Side-chain edits in an antibody against SH3 domain-binding glutamic acid-rich-like protein

The target was SH3 domain-binding glutamic acid-rich-like protein from Neobatrachia: MVTRVYTASSSCSTTIKKQQQELMQYLESHNIDCEIVDITMSEEQKQWMYKNIPKDKWPKQGRPLPPQIFNDETYCGDYNAFFEAKESNTVSSFLRIKAK

The starting binder was an antibody Fv: VH: EVQLVQSGAEVKKPGSSVKVSCKASGGTFSNSEISWVRQAPGQGLEWMGAIFLTFDAENYAQKFQGRVTITADESTSTAYMELSSLRSEDTAVYYCARVVLGDDLVEYWGQGTLVTVSS VL: NFMLTQPHSVSESPGKTVTISCTRSSGGIGFTDVQWYQQRPGSAPTTVIYEDNKRPSGVPDRFSGSIDSSSNSASLTISGLKTEDEADYYCQSDEFPKVAPVFGGGTKLTVL

The two are predicted to dock like this:
């Protein structure tokens, strides 16, 4: 099982950039293997990401923003969901991996 | 040179809609993030939403969800903001603001569009 | 949910230095970047500081930005004041962990 993080490395938003940095730092410091997918460099990967985020997880208006987190092809959540999992010490459950 | 030119002032009745345009020049349009910000008379700045052209997404302030729609037309390098169900408190100057990928992350602002909502 | 609080007005004489504060009510000021905008009467805002302390090309180095984590605030400092600096100044930061810009209430700078 591989954690997949869908990112926009070419984002103009400093907040999205910071979210992606914080997420990647967390995964690295906890020795969680991950695969980075850059949606600004692949239309195919961008389309796959949008298709595979459950519709009930979409915002009421607009489209989901990067970063988006999957375990293989199973959706885990967005940065807000990751942040809440971090605050409640439930990140392993959120990523669908074994607790250490 | 990054420049943003907005459509002209509008007078609208309560309950109607307004669509403001923002034509961009300079830089590559598809490498842009474009926000919409309004300013009621004598008041401060209020963010409404943004369109992220680099990854085809939109994000809206919770206050405006359901009333605001932000779109873009790449062939004309133009962004649009449409606000529906207008009320008198929607009287404001509406600005577009743009950040272009590949430069310093500086927002460039349009000249503003006054929308007056009166009966 | 948070607010950015700025003084309503500040004034200072030409050639002097002024500092405009921007205090964040909750969450750390350092979690997201702070921008500063200048708005002259009848004009659109322009960026004078981004990413806490960086100046866009064309903004004089007498404009500077800083962060103070102990008071949970950002500051815009303008040295060598000129009459052309008379404007409204807004700070802006995002609601972390959301991508949702929030502006301060604005500060009117008068140069007398």
């Amino acid at each position: 099982m591989v954690t997949r993080v869908y990112t926009a490395s070419s984002s103009c938003s400093t907040t999205i950039k910071k979210q992606q940095q914080e997420l990647m730092q967390y995964l690295e410091s906890h020795n969680i293997d991950c695969e980075i997918v850059d949606i600004t460099m692949s239309e195919e990967q961008k389309q796959w990401m949008y298709k595979n985020i459950p519709k009930d997880k979409w915002p009421k208006q607009g489209r989901p923003l990067p970063p988006q987190i999957f375990n293989d092809e199973t959706y885990c959540g967005d940065y807000n969901a990751f942040f809440e999992a971090k605050e409640s010490n439930t990140v392993s459950s959120f990523l669908r991996i074994k607790a250490k | 040179e990054v420049q943003l030119v907005q459509s002209g002032a509008e007078v609208k009745k309560p309950g109607s809609s307004v669509k403001v345009s923002c034509k961009a020049s300079g830089g590559t349009f598809s490498n842009s993030e474009i926000s919409w910000v309004r300013q009621a008379p004598g008041q401060g700045l209020e963010w409404m939403g943004a369109i992220f052209l680099t990854f085809d997404a939109e994000n809206y302030a919770q206050k405006f969800q359901g009333r605001v729609t932000i779109t873009a037309d790449e062939s004309t390098s133009t962004a649009y903001m449409e606000l529906s169900s207008l009320r008198s408190e929607d009287t404001a100057v509406y600005y577009c603001a743009r950040v272009v990928l590949g430069d310093d992350l500086v927002e460039y602002w349009g000249q503003g569009t006054l929308v007056t909502v009166s009966s | 949910n948070f607010m950015l609080t700025q003084p309503h007005s500040v004034s200072e004489s030409p050639g002097k230095t002024v500092t405009i504060s921007c205090t964040r009510s909750s969450g750390g000021i350092g979690f997201t970047d702070v921008q500063w905008y200048q708005q002259r009467p009848g004009s659109a805002p322009t960026t004078v500081i981004y990413e806490d302390n960086k100046r866009p090309s064309g903004v004089p180095d007498r404009f500077s930005g800083s962060i103070d984590s102990s008071s949970n605030s950002a500051s815009l400092t303008i040295s060598g004041l000129k009459t052309e600096d008379e404007a409204d100044y807004y700070c802006q930061s995002d609601e972390f962990p959301k991508v949702a810009p929030v502006f301060g209430g604005g500060t009117k700078l008068t140069v007398l």

The site included target A8 to Q19, the loop from K60 to P66, and helical residues such as I39, K46, Y50, Y79 and F83. Heavy CDR-H2 lay against target I16, I39, L65 and P66, while heavy CDR-H3 covered the area around target C12. The light chain met target T14 to Q19 and extended CDR-L3 toward target Y79 and F83.

All structures and binding outcomes here were computed, not measured. Numbering runs sequentially along each chain, and binder residues are labelled heavy or light. Each design was made from, and compared with, the best one so far, called the template.

The edit light F31->L improved predicted binding. Phenylalanine and leucine alike only grazed target K18 from this CDR-L1 position, and elsewhere heavy L101 shifted its packing from target S10 to T14. These small changes did not clearly explain the gain. The design became the template.

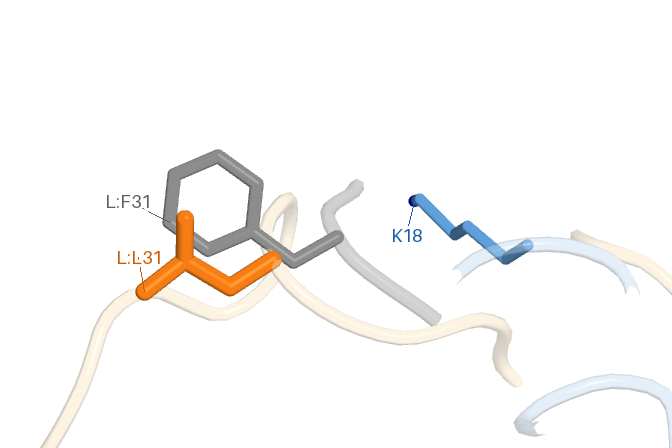
Light F31->L beside target K18, with the old side chain in gray, the new one in orange and the target in blue. Here and below, any dashes link polar atoms that lie close in one sampled model; a bond that most other predictions lack is treated as absent in the text.

Light F96->A was predicted to diminish binding greatly. The CDR-L3 phenylalanine had rested against target Y79 and F83, whereas alanine kept no stable contact. A methyl group probably could not reach across the space that the ring had filled beside these aromatic residues. The template kept light F96.

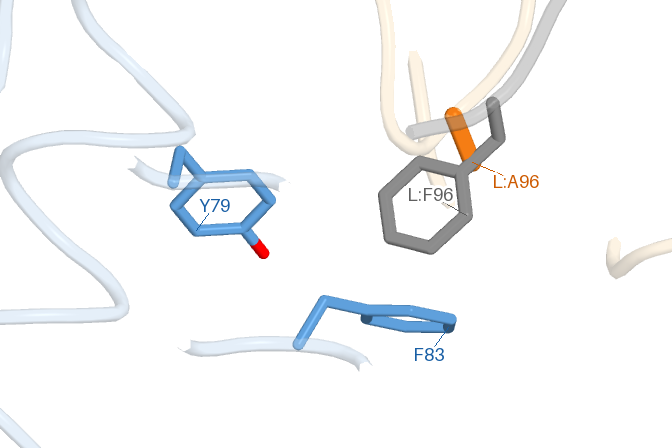
Light F96->A with target Y79 and F83.

With heavy F55->W, in CDR-H2, predicted affinity decreased sharply. Tryptophan retained the packing against target A8, I39 and P66 and the backbone hydrogen bond to target Y50, and it also reached target S11 and I16. However, nearby heavy E58 lost its main-chain hydrogen bond with target R63. The larger ring may have displaced the loop, so that touching more of the target did not mean a better fit.

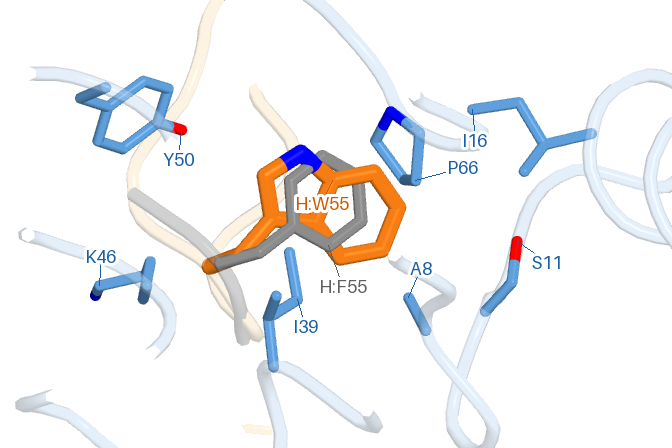
Heavy F55->W among target A8, S11, I16, I39, Y50 and P66.

Heavy F55->I was expected to hurt binding severely. The complex could not be modelled reliably, leaving no new contacts to compare. Together with the tryptophan result, this suggested that the surface around target A8, I39 and P66 suited the size and flat shape of phenylalanine, and that hydrophobicity alone was insufficient. Heavy F55 stayed.

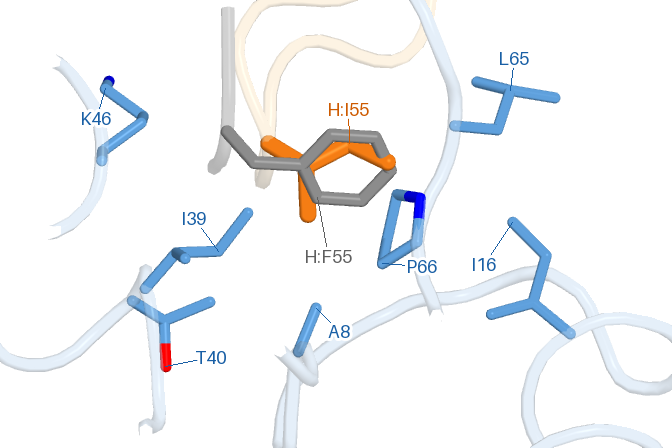
Heavy F55->I with target A8, I16, I39, L65 and P66.

Light F96->L greatly reduced predicted binding. Where phenylalanine had met target Y79 and F83, the leucine design gave no dependable arrangement on the target. Leucine is hydrophobic but offers less surface than an aromatic ring, and this template apparently could not afford the difference.

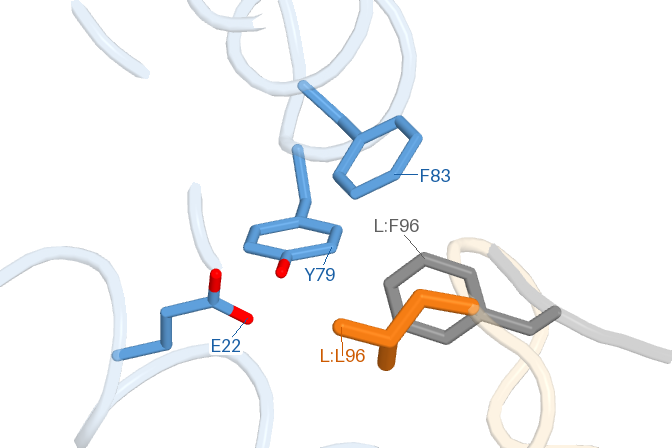
Light F96->L near target E22, Y79 and F83.

For light F96->I, predicted affinity decreased steeply. The placement of the antibody was again uncertain, so contacts could not account for the loss. Isoleucine branches close to the backbone and may have been a poor substitute for the ring against target Y79 and F83. Neither aliphatic replacement was kept.

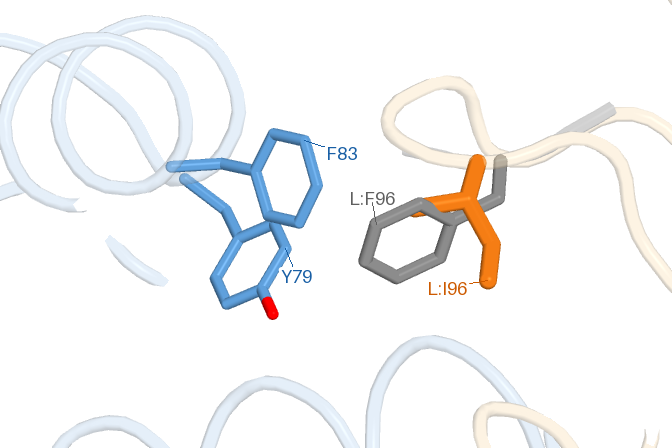
Light F96->I beside target Y79 and F83.

Light E95->D was predicted to boost binding. Neither acid made a lasting contact with the target from this CDR-L3 position. Elsewhere, heavy E33 gained a hydrogen bond to the backbone of target S13 and heavy F55 gained packing against target I16, while heavy L101 lost its packing against target C12 and T14. Any benefit of the shorter side chain was presumably indirect, perhaps through the shape of the loop. The edit was carried forward.

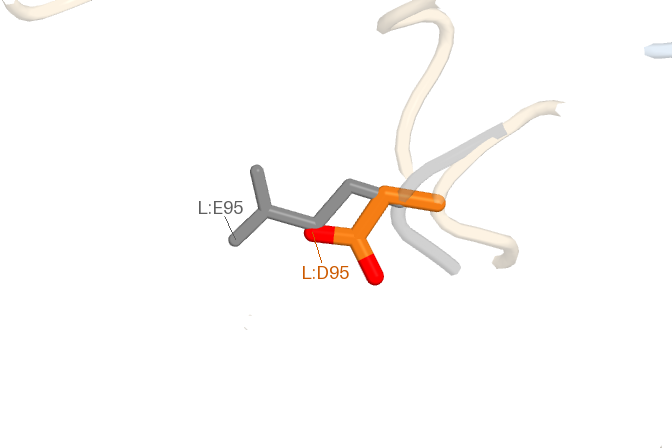
Light E95->D, with no target residue close enough to be drawn.

Heavy A57->W was expected to reduce affinity by a large margin. The CDR-H2 alanine had sat against target R63, and with tryptophan no trustworthy complex emerged. There was probably too little room for an indole where the antibody and target loops met. The template was retained.

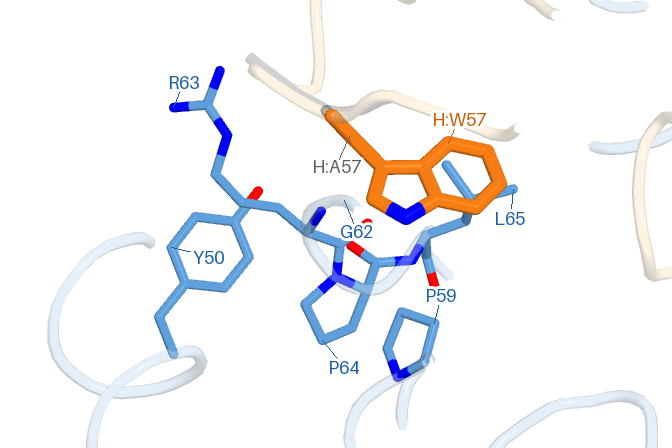
Heavy A57->W laid onto the earlier design's pose, with target Y50, G62, R63, P64 and L65.

Predicted binding was reduced by heavy V99->G, in CDR-H3. Valine had packed against target C12, which glycine scarcely reached. Heavy L101 picked up contacts with target S11 and C12, but light D33 lost a hydrogen bond to target T14. Removing the side chain likely cost nonpolar contact and may also have loosened the loop, and the edit was dropped.

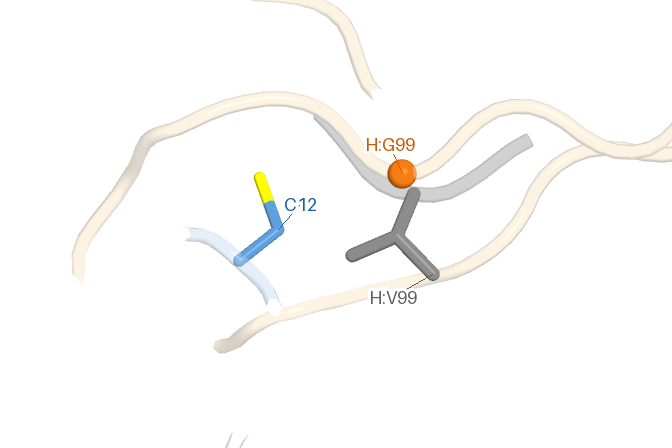
Heavy V99->G next to target C12.

Heavy F52->L was predicted to diminish binding strongly. In the template, this CDR-H2 ring lay against target L65, but the leucine design could not be placed with confidence. The smaller side chain may have covered that hydrophobic residue too poorly. Heavy F52 remained.

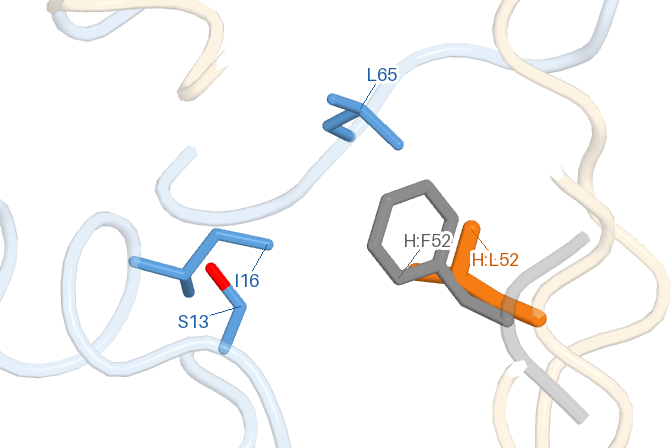
Heavy F52->L laid onto the earlier design's pose, with target S13, I16 and L65.

With heavy A57->V, predicted binding was much reduced. No reliable structure showed what became of the contact with target R63. Since even the modest bulk of valine fared badly, as tryptophan had, the position appeared to have room for little more than alanine, which was kept.

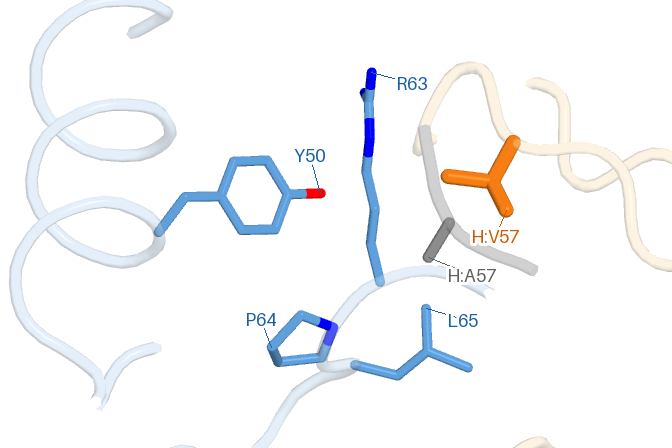
Heavy A57->V with target Y50, R63, P64 and L65.

Heavy E33->M, in CDR-H1, increased predicted affinity. Glutamate had packed against target C12 and hydrogen-bonded to the backbone of target S13, while methionine only brushed C12. Its neighbours gained packing, however: heavy T54 with target S10, heavy F55 with target L65, and heavy L101 with target C12. Burying a carboxylate is costly, so removing the charge beside this uncharged loop may have outweighed the lost hydrogen bond. This design became the template.

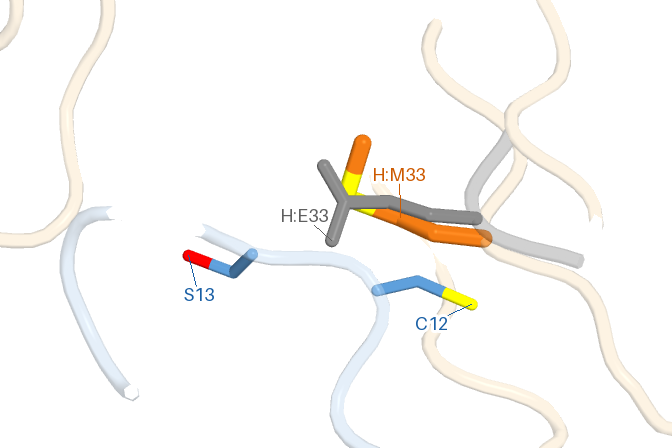
Heavy E33->M beside target C12 and S13.

On this template, light F96->L left predicted binding about unchanged. Phenylalanine now touched target T15, K18 and Q19 as well as Y79 and F83. Leucine held on to target K18, Q19 and Y79 and added a backbone hydrogen bond to Q19. The same edit had been very costly before light D95 and heavy M33 were present, which suggested that the need for the ring depended on the rest of the interface. The template kept phenylalanine.

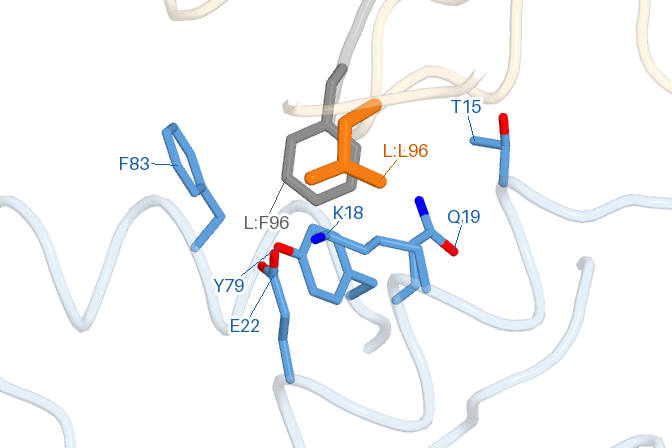
Light F96->L among target T15, K18, Q19, Y79 and F83.

Heavy F52->L, repeated on this template, was expected to hurt binding greatly. Phenylalanine had packed against target I16 and L65, but leucine made only glancing contact with them and with target S11 and S13. Heavy F55 also lost its packing against target I16, as did heavy A57 against target R63. Leucine had now fared badly in both backgrounds, so the ring probably helped to seat CDR-H2 as a whole.

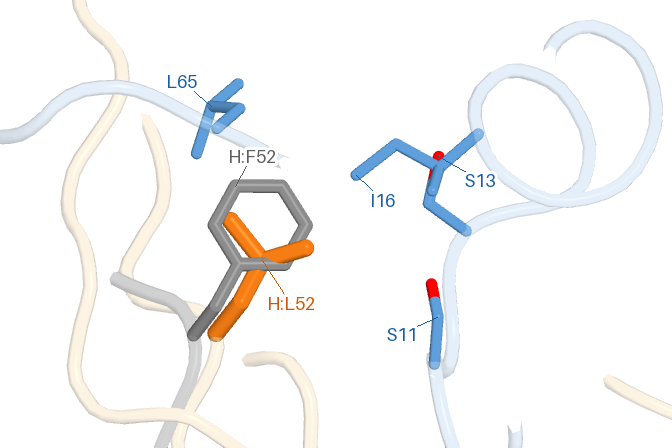
Heavy F52->L with target S11, S13, I16 and L65.

After light G30->R, predicted binding was essentially unchanged. The CDR-L1 glycine had formed a backbone hydrogen bond to target K18, whereas arginine merely skimmed that residue. The long, charged side chain was presumably accommodated in solvent at the rim of the interface. It was not carried forward.

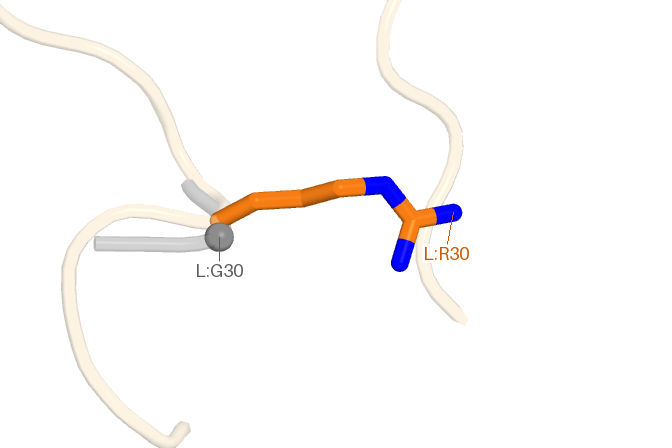
Light G30->R, with no target residue near enough to be shown.

Heavy T54->Q made little difference to predicted affinity. The CDR-H2 threonine had packed against target S10 and hydrogen-bonded to its backbone. Glutamine gave up the packing but bonded to the backbones of both target S10 and C12, while heavy F55 traded contact with target S11 and L65 for T40. The gains and losses seemed to cancel, and threonine stayed.

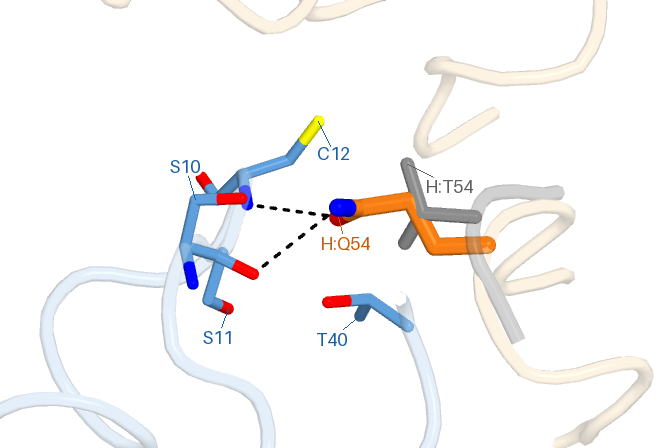
Heavy T54->Q near target S10, S11, C12 and T40.

Heavy E58->L was expected to reduce affinity. Glutamate had only lightly touched target G62, R63 and L65 from CDR-H2. Leucine packed against target G62 and made a main-chain hydrogen bond with R63, but heavy T54 lost its packing against target S10, and heavy F55 against target I16 and L65. Those losses, or the removal of a negative charge near target R63, may have outweighed the new contacts. The edit was set aside.

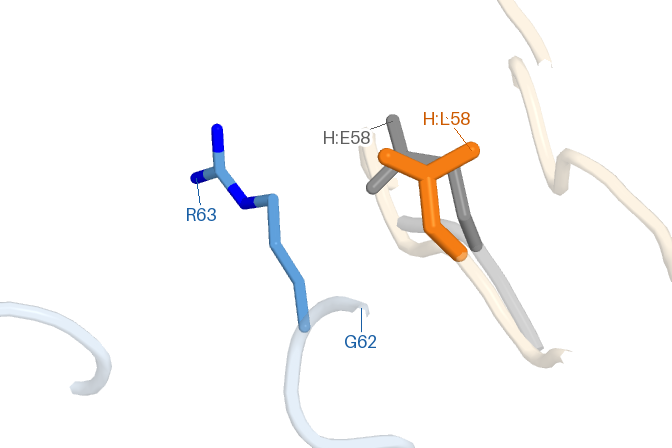
Heavy E58->L beside target G62 and R63.

With heavy E58->D, predicted binding stayed about the same. Aspartate packed against target G62, hydrogen-bonded to the backbone of target R63 and formed a salt bridge with its side chain. Heavy F55 lost the same packing as in the leucine design, so the charge pairing may have supplied compensation that leucine could not. The template kept glutamate.

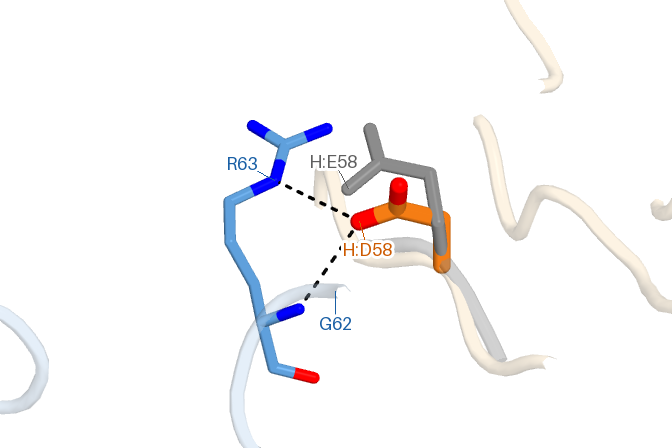
Heavy E58->D beside target G62 and R63.

The best design overall combined light F31->L, light E95->D and heavy E33->M. Its interface was modelled with confidence, and its predicted binding was greatly improved over the start.

Its sequence was: VH: EVQLVQSGAEVKKPGSSVKVSCKASGGTFSNSMISWVRQAPGQGLEWMGAIFLTFDAENYAQKFQGRVTITADESTSTAYMELSSLRSEDTAVYYCARVVLGDDLVEYWGQGTLVTVSS VL: NFMLTQPHSVSESPGKTVTISCTRSSGGIGLTDVQWYQQRPGSAPTTVIYEDNKRPSGVPDRFSGSIDSSSNSASLTISGLKTEDEADYYCQSDDFPKVAPVFGGGTKLTVL

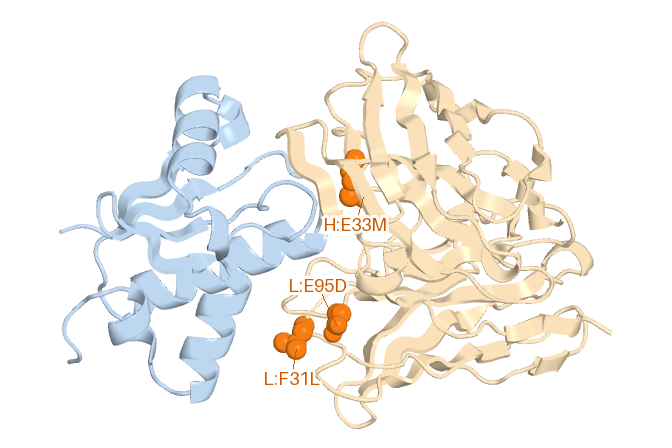
The whole final complex, with the target in pale blue, the binder in pale orange and the side chains that differ from the start as orange spheres.

Against this target, the predictions favored a closely fitted CDR-H2. Heavy F52 covered target I16 and L65, heavy F55 filled the surface around target A8, I39 and P66, and the small heavy A57 lay against target R63. The replacements to avoid were leucine at heavy 52, tryptophan or isoleucine at heavy 55, and valine or tryptophan at heavy 57. Around this core, either acid was preferred to leucine at heavy 58, and either threonine or glutamine served at heavy 54. Heavy D56 formed a salt bridge with target K46, though no edit tested its importance.

Near target C12, the predictions favored nonpolar side chains, with methionine over glutamate at heavy 33 and valine over glycine at heavy 99. Phenylalanine was the most dependable choice at light 96, facing target Y79 and F83. Alanine and isoleucine were costly there, and leucine was tolerated only in the later template. Leucine at light 31 and aspartate at light 95 were expected to help despite little or no direct contact. Added contacts alone did not raise predicted affinity when the fit of neighbouring residues suffered.